Scientist: The target is a Streptomyces protein of peptidase inhibitor family I36, or possibly one domain of it: MRFRRTVGAAGAALAVAATTLTLAPSASAAKADCPRGYVCVWDTPSFEGEPTRMSQGDIETNLTSNTGIRIYNNGVHHQNADHIWYRVTKGDGEVVEGCPHYPPDTPNYRTVSGPVTFEWARWGGEC

The starting minibinder has 65 residues: QFFQVFDRKPSRSERERILRDFEANWRDLRQRIKRKGGKLSPAFRAALRDFLKNYREFQERYLAQ

Predicted complex (target, then binder):
Amino acid sequence: MRFRRTVGAAGAALAVAATTLTLAPSASAAKADCPRGYVCVWDTPSFEGEPTRMSQGDIETNLTSNTGIRIYNNGVHHQNADHIWYRVTKGDGEVVEGCPHYPPDTPNYRTVSGPVTFEWARWGGEC
Amino acid sequence: QFFQVFDRKPSRSERERILRDFEANWRDLRQRIKRKGGKLSPAFRAALRDFLKNYREFQERYLAQ
């Protein structure tokens, strides 16, 4: 049973443990919006809100952000198609690449801060 | 993810494993839709549409064997 991420929805008269109480800015809350078997990309340098891109396959559409991006591999084991290979170009032209692992191994997400353009993410094998 | 590993002639056991993964993902997606009360972001709707298309295509190929 998944705990409701936020009770910011109104109707606050809940007898529920509205443990709504404290901020729950946890990375796992935002990560939960990435479905099983997917790669997800946020246009922020953190797990905030819903992913801006989600795909069961590759992501070949660019995504520009002034603050950064985060790429999360929520895949499962499939030889030669369970790591996310990605490319991001920073505002100064520097290219950042990597290949986060599927969970529960780490790292299974990567963050690039600052003005960036996410270029692609593709399922591949081990790096 | 799943179609990248689906080669031209996957074994019966590989097809069964992939089918189980599709079924598990579909169950997860249905629960997410229920939790959101039908308030689906554009990105989620596009991803869902692609998932269902891929799932249907896989079933058609699997049954055609």
């Amino acid at each position: 049973m998944r705990f409701r991420r936020t009770v910011g929805a109104a109707g606050a008269a809940l007898a529920v443990a509205a443990t709504t109480l404290t901020l729950a800015p946890s990375a796992s809350a935002a990560k939960a919006d990435c479905p099983r078997g997917y790669v997800c990309v946020w246009d922020t340098p953190s797990f905030e809100g819903e992913p801006t891109r989600m795909s069961q396959g590759d992501i070949e559409t660019n995504l520009t952000s002034n603050t950064g991006i985060r790429i999360y591999n929520n895949g499962v084991h499939h030889q030669n198609a369970d790591h996310i290979w990605y490319r991001v170009t920073k505002g100064d032209g520097e290219v950042v690449e990597g290949c986060p692992h599927y969970p529960p191994d780490t790292p299974n997400y990567r963050t690039v801060s600052g003005p960036v353009t996410f270029e692609w993410a593709r399922w591949g094998g081990e790096c | 993810q799943f179609f990248q590993v689906f080669d031209r002639k996957p074994s019966r056991s590989e097809r069964e494993r992939i089918l189980r993964d599709f079924e598990a993902n579909w169950r997860d997606l249905r629960q997410r839709i229920k939790r959101k009360g039908g308030k689906l972001s554009p990105a989620f709707r596009a991803a869902l549409r692609d998932f269902l298309k891929n799932y249907r295509e896989f079933q058609e190929r699997y049954l055609a064997q």

What is the site like?

Colleague: It spans the target's strand from T52 to S55 with its flanking loops, the stretch from A32 to Y38, the loop from V76 to A81, and W123. The starting binder has no reliable placement on the target. All structures and outcomes here are computed, not measured.

Scientist: What does F51R do, in the binder's third helix?

Colleague: Without a settled pose, F51 has no contacts to describe. The variant is inferior by the score and equally unplaced, so contacts cannot say why. We keep the starting sequence.

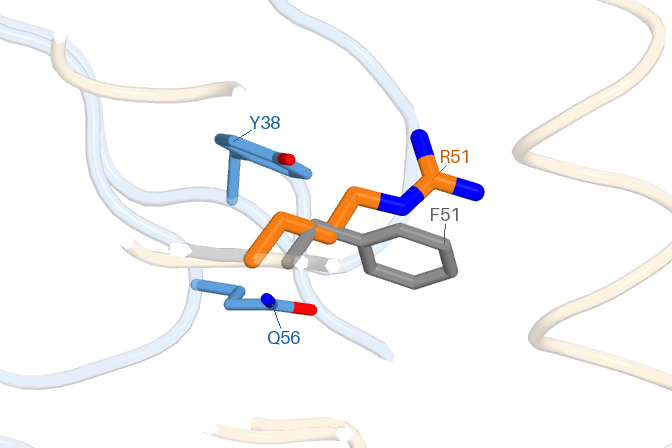
F51R near target Y38 and Q56, with the old side chain gray, the new one orange and target residues blue. The close-ups each come from a single predicted structure, whose polar contacts are dashed; some don't hold up in repeat predictions, and the text doesn't count them.

Scientist: And Q4Y, in the first helix?

Colleague: Q4 has no known partner either. Predicted affinity is about unchanged, and the binder remains unplaced, so Q4 stays.

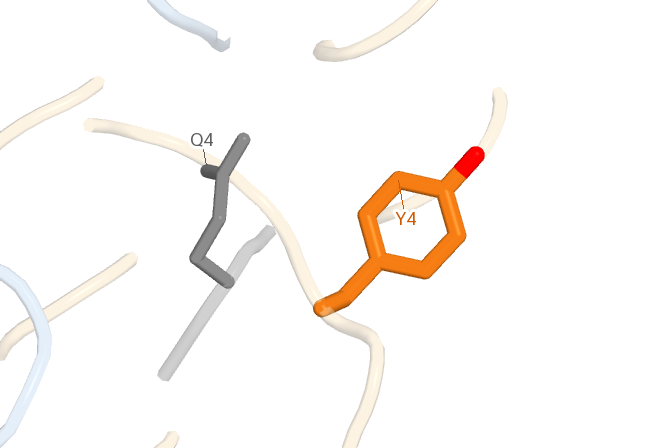
Q4Y, with the old binder laid onto the new pose and no target residue close enough to draw.

Scientist: What about F51Y, which adds a hydroxyl to the ring?

Colleague: The score is level, again without a dependable pose. The ring may suit this position better than arginine does, but tyrosine is not adopted.

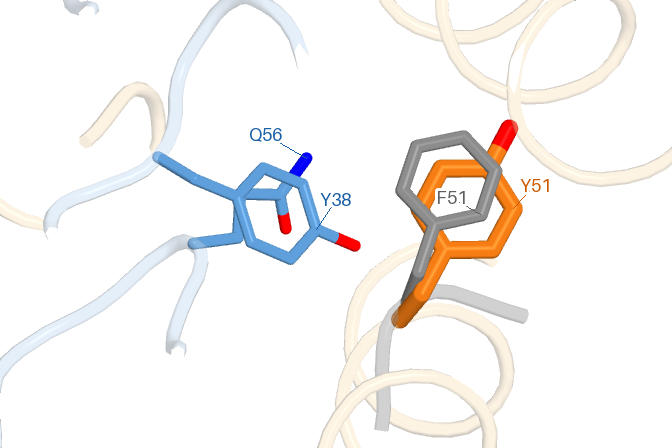
F51Y beside target Y38 and Q56.

Scientist: D50E lengthens the neighboring acid, which also has no defined contacts. What happens?

Colleague: Predicted affinity rises, and the binder takes a definite pose. Its E50 hydrogen-bonds to target S55, rests against it, and bonds to the backbone of Q56. The extra methylene probably brings the carboxylate within reach. This becomes the working design.

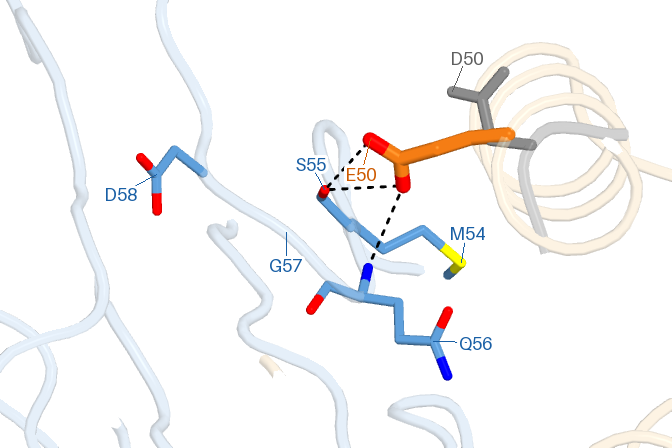
D50E alongside target M54 through D58.

Scientist: In the second helix, binder R32 bonds to the backbone of target A32 and lies against P35. How does R32E fare?

Colleague: It is computed to be strongly unfavorable, and the pose is no longer trustworthy. Glutamate cannot donate that hydrogen bond, and target D33 may repel it.

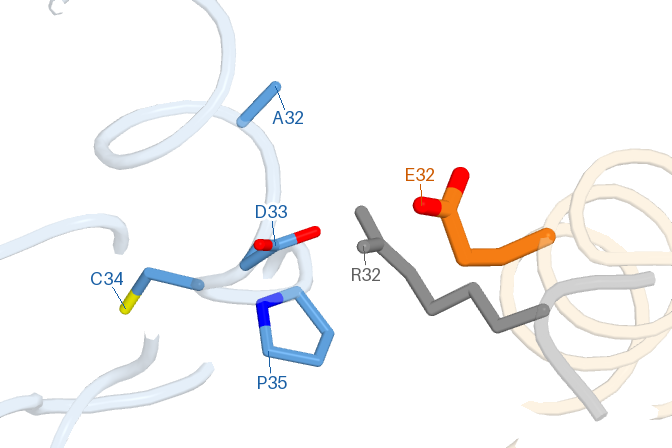
R32E near target A32, D33 and P35.

Scientist: And R32L at the same spot?

Colleague: Predicted affinity holds roughly steady. Leucine packs against target D33 and P35, and binder R35 gains a salt bridge to D33, while binder F2 leaves target H78. The arginine's hydrogen bond thus seems replaceable, though the working design keeps R32.

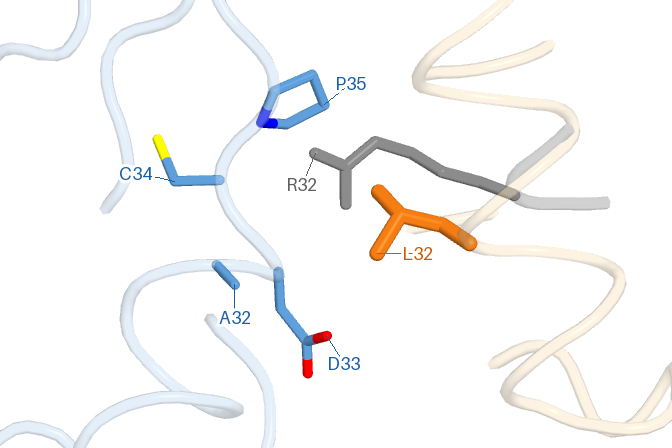
R32L near target A32, D33 and P35.

Scientist: Binder E50 holds target S55 and Q56, and binder F51 now leans on Q56. What of E50Y/F51Y?

Colleague: The pair is far inferior by the score, with no credible pose. Since F51Y was neutral earlier, I suspect the loss of the glutamate, but that comparison involved an unplaced binder and does not settle it.

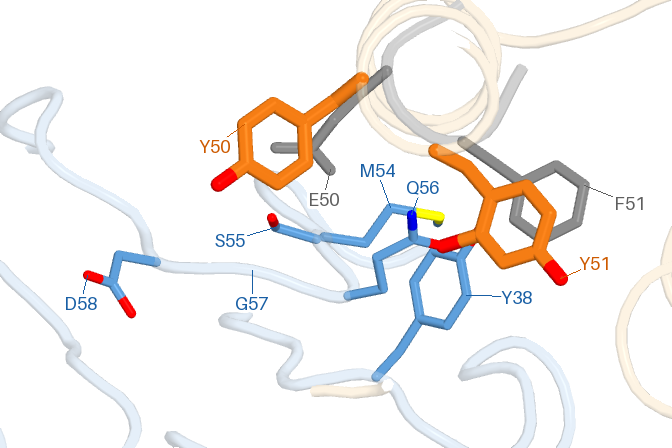
E50Y/F51Y with target Y38 and M54 through D58.

Scientist: Binder K36, in the second helix, forms a salt bridge with the target's E50. What does K36S do?

Colleague: Predicted affinity probably falls. Serine finds no lasting partner and the pose shifts, taking binder L29 and R32 off target P35 and breaking R32's bond to target A32. The bridge may help position this helix, so K36 stays.

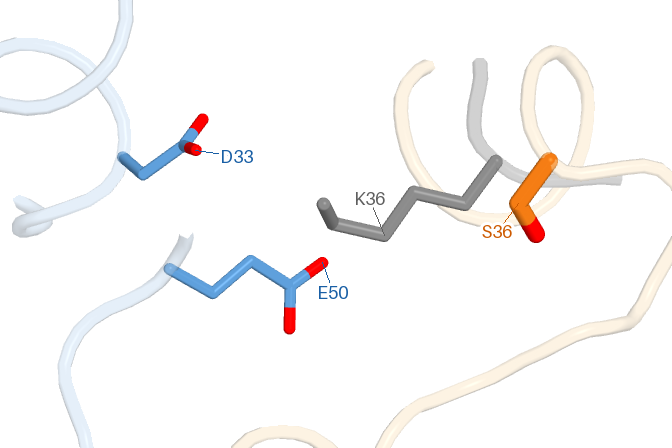
K36S near target D33 and E50.

Scientist: Consider F6H/A47W. Binder F6, in the first helix, has no stable contact, while A47, in the third, sits against target M54.

Colleague: Together they are computed to be very unfavorable, and the placement becomes uncertain. Tryptophan may not fit where alanine did, although this variant cannot separate the two replacements.

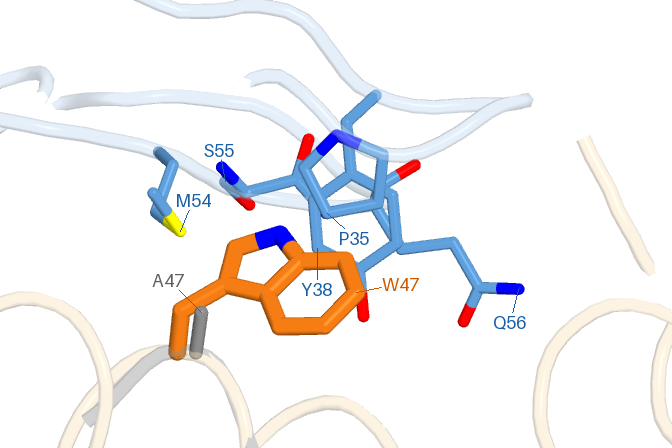
A47W near target Y38 and M54, with the variant laid onto the earlier design's pose.

Scientist: What about Q1N, at the binder's N-terminus?

Colleague: Q1 bonds to the backbone of target Q56, V76 and A81, and touches H78 and W123. With asparagine, predicted affinity rises. It keeps those bonds, adds a backbone bond to target G37, and packs on G75 and W123, while binder F3 settles against Q56. The shorter amide may fit more snugly. N1 joins E50 in the working design.

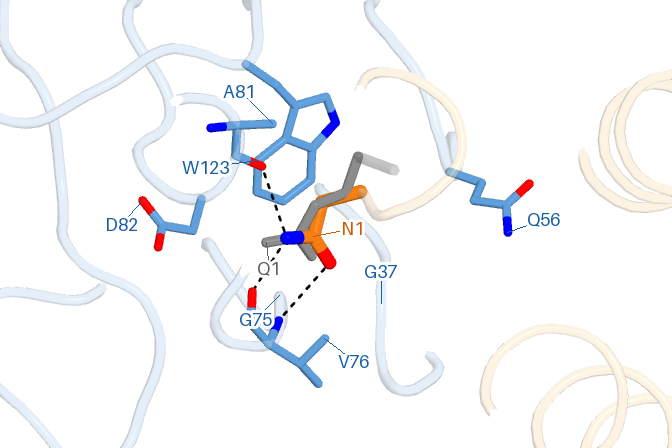
Q1N among target G37, Q56, V76, A81 and W123, with the old binder laid onto the new pose.

Scientist: Binder R8, in the first helix, bonds to the backbone of target N80, and K36 still bridges to target E50. How does R8D/K36A do?

Colleague: Predicted affinity falls sharply. Binder D8 bonds to target H78 instead, and A36 has no steady partner. Binder R32 moves from target P35 to D33, and N1 and F3 lose some packing. Removing either positive side chain could be responsible.

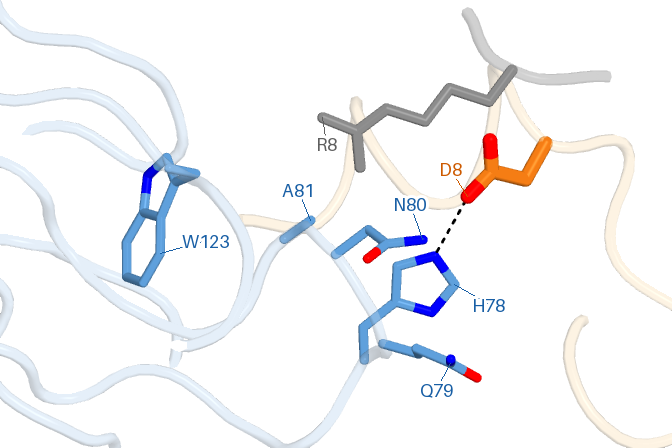
R8D beside target H78, Q79 and N80.

Scientist: Binder R45, in the third helix, has no persistent target contact. What follows from R45Q?

Colleague: The variant is inferior by the score. Glutamine makes no steady contact either, and binder A43 comes off target M54. The contacts do not really explain this one.

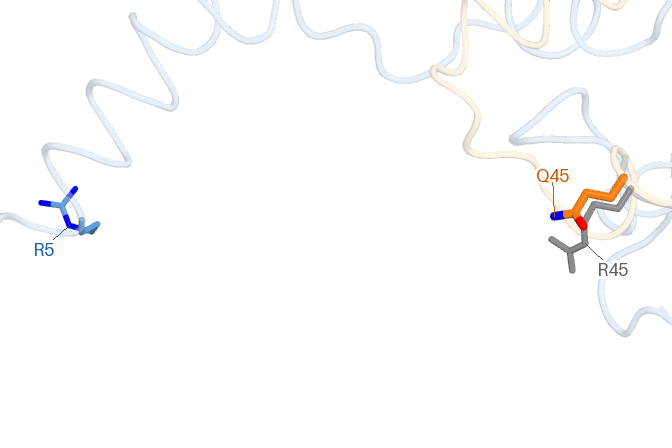
R45Q with target R5.

Scientist: And R17Q? That second-helix arginine bonds to the backbone of target H77.

Colleague: It is computed to be unfavorable. Glutamine loses the bond, presumably for lack of reach, and a new one from binder A47's backbone to target Y38 does not make up for it.

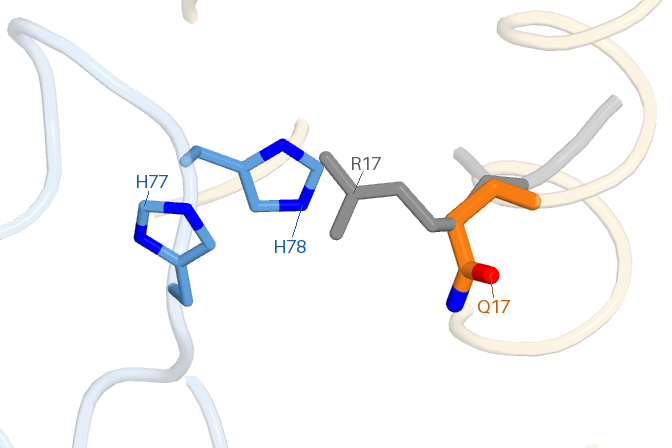
R17Q near target H77 and H78.

Scientist: Binder F2, in the first helix, rests on target Q56 and H78. What does F2M bring?

Colleague: A rise in predicted affinity, so M2 enters the working design. Methionine touches only H78. A flexible chain may fit more easily than a rigid ring, but the contacts alone do not account for the gain.

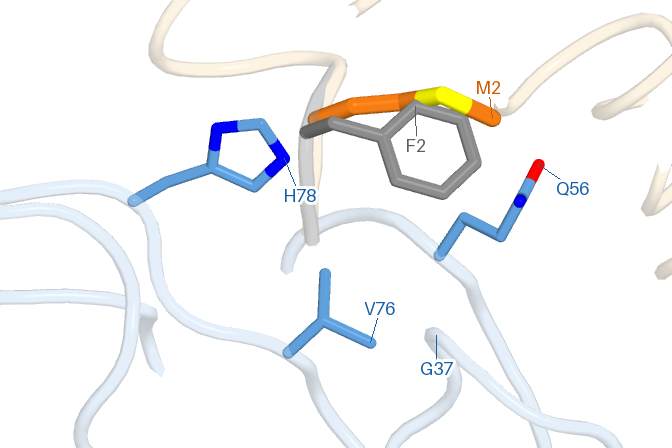
F2M among target G37, Q56, V76 and H78.

Scientist: Take N1G/A24E. Binder N1 has its network of backbone bonds, and A24, in the second helix, has no regular partner.

Colleague: This variant is superior by the score and becomes the working design. Binder G1 keeps only a backbone bond to target A81, while E24 forms a salt bridge with target R36. Binder D21 gives up its own bridge to R36, and binder E50 loses its bond to target Q56. Glutamate may be the better-placed partner for R36, but neither replacement can take the credit alone.

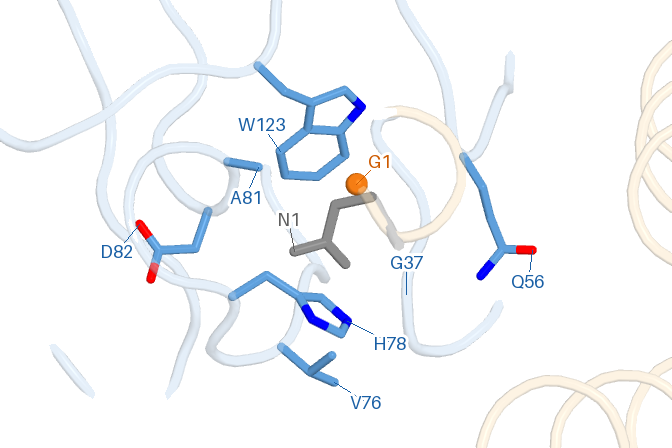
N1G with target G37, Q56, V76, A81 and W123.

Scientist: In the third helix, binder A43 now lies against target T52. What about A43R?

Colleague: Predicted affinity drops steeply. Arginine still touches T52, bridges to target E50 and bonds to the backbone of P51. Elsewhere, binder D21 regains target R36, but binder F3, R8 and N25 lose contacts with target G57, N80 and Q56, respectively. Accommodating the long side chain may pull the binder out of alignment.

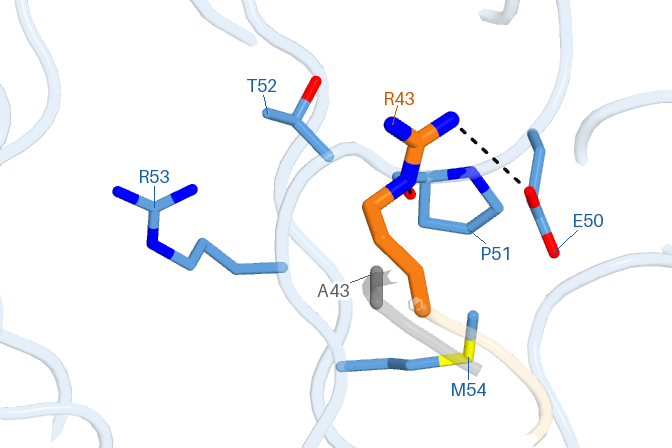
A43R alongside target E50 through M54.

Scientist: What does A47W do by itself, where the alanine meets target M54?

Colleague: It is far inferior by the score, and no reliable pose survives. Tryptophan alone is enough for that, most likely because the helix lies too close to the strand to admit an indole ring.

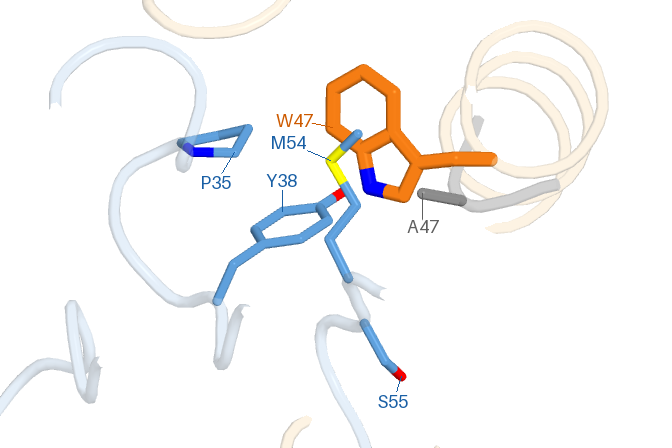
A47W near target P35, Y38, M54 and S55.

Scientist: Binder R32 still engages target A32 and P35. How about R32I?

Colleague: That is computed to be unfavorable. Isoleucine packs on target D33 and P35, as leucine did, and binder D28 and L29 gain contacts nearby. But binder F3 leaves target Q56, and R8 loses the backbone of Q79 and N80. Branching near the backbone may alter how the helix sits, though leucine appeared in an earlier design.

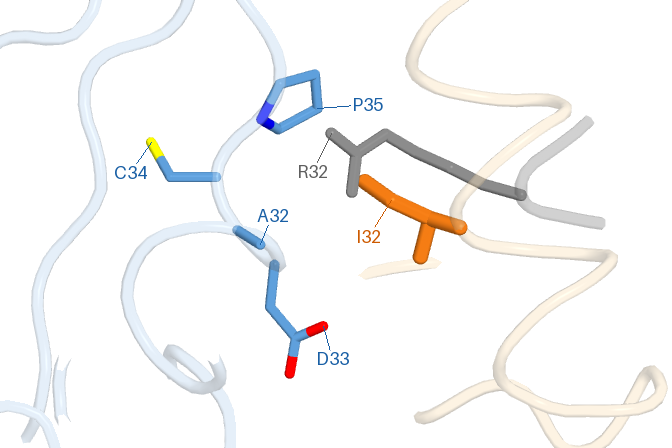
R32I near target A32, D33 and P35.

Scientist: And G1N/D21N? Binder G1 bonds to target A81, and D21, in the second helix, only grazes target R36, V76 and H78.

Colleague: Predicted affinity falls a long way. Binder N1 recovers its old network and N21 brushes target R36 and V76, but binder F3 loses target Q56 and G57, and Q4 loses D58. Asparagine at position 1 helped earlier, so it may suit this design less well, or the missing charge near R36 may matter. The two effects cannot be separated.

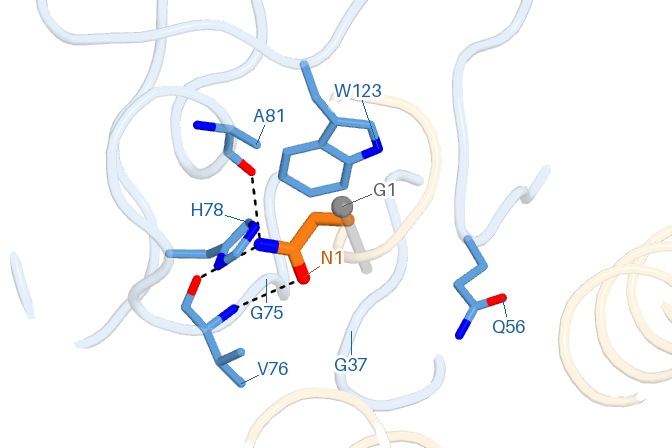
G1N among target G37, Q56, G75, V76, A81 and W123.

Scientist: Which design comes out best overall?

Colleague: The one carrying Q1G/F2M/A24E/D50E, which is far superior to the start by the score and has a confidently predicted interface: GMFQVFDRKPSRSERERILRDFEENWRDLRQRIKRKGGKLSPAFRAALREFLKNYREFQERYLAQ

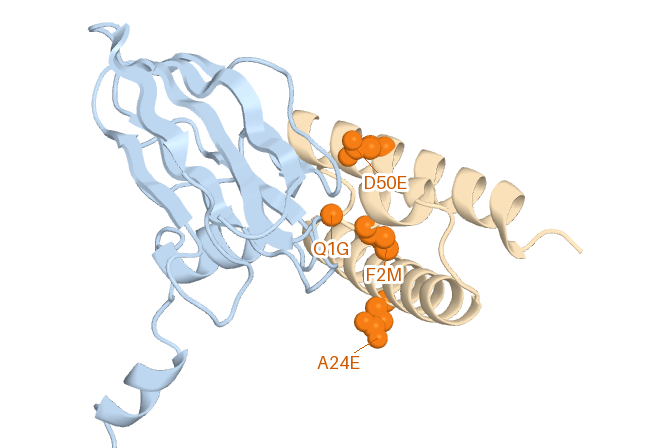
The final complex, with the target pale blue, the binder pale orange and side chains that differ from the start as orange spheres.

Scientist: So what does this target want from a binder?

Colleague: Along the target's strand, the predictions favor glutamate at binder position 50 to reach S55, F44 against M54, and small alanines at 43 and 47 against T52 and M54. They favor complementary charges, with binder E24 facing target R36 and binder K36 facing target E50, which binder S41 also bonds to. Long hydrogen-bond donors suit the exposed backbone: binder R8 at target Q79 and N80, R17 at H77, and R32 at A32, although leucine is tolerated at 32.

At the binder's N-terminus, the favored design has glycine followed by methionine. Its F3 covers target Q56 and G57, Q4 meets D58 and W123, and V5 rests on H78, while binder N25 bonds to target R36 and Q56.

The predictions argue against arginine at binder position 43, tryptophan at 47, glutamate or isoleucine at 32, and giving up R17, R45 or probably K36. They favor a binder that keeps all three helices seated, since a new local contact can come at the cost of others across the interface.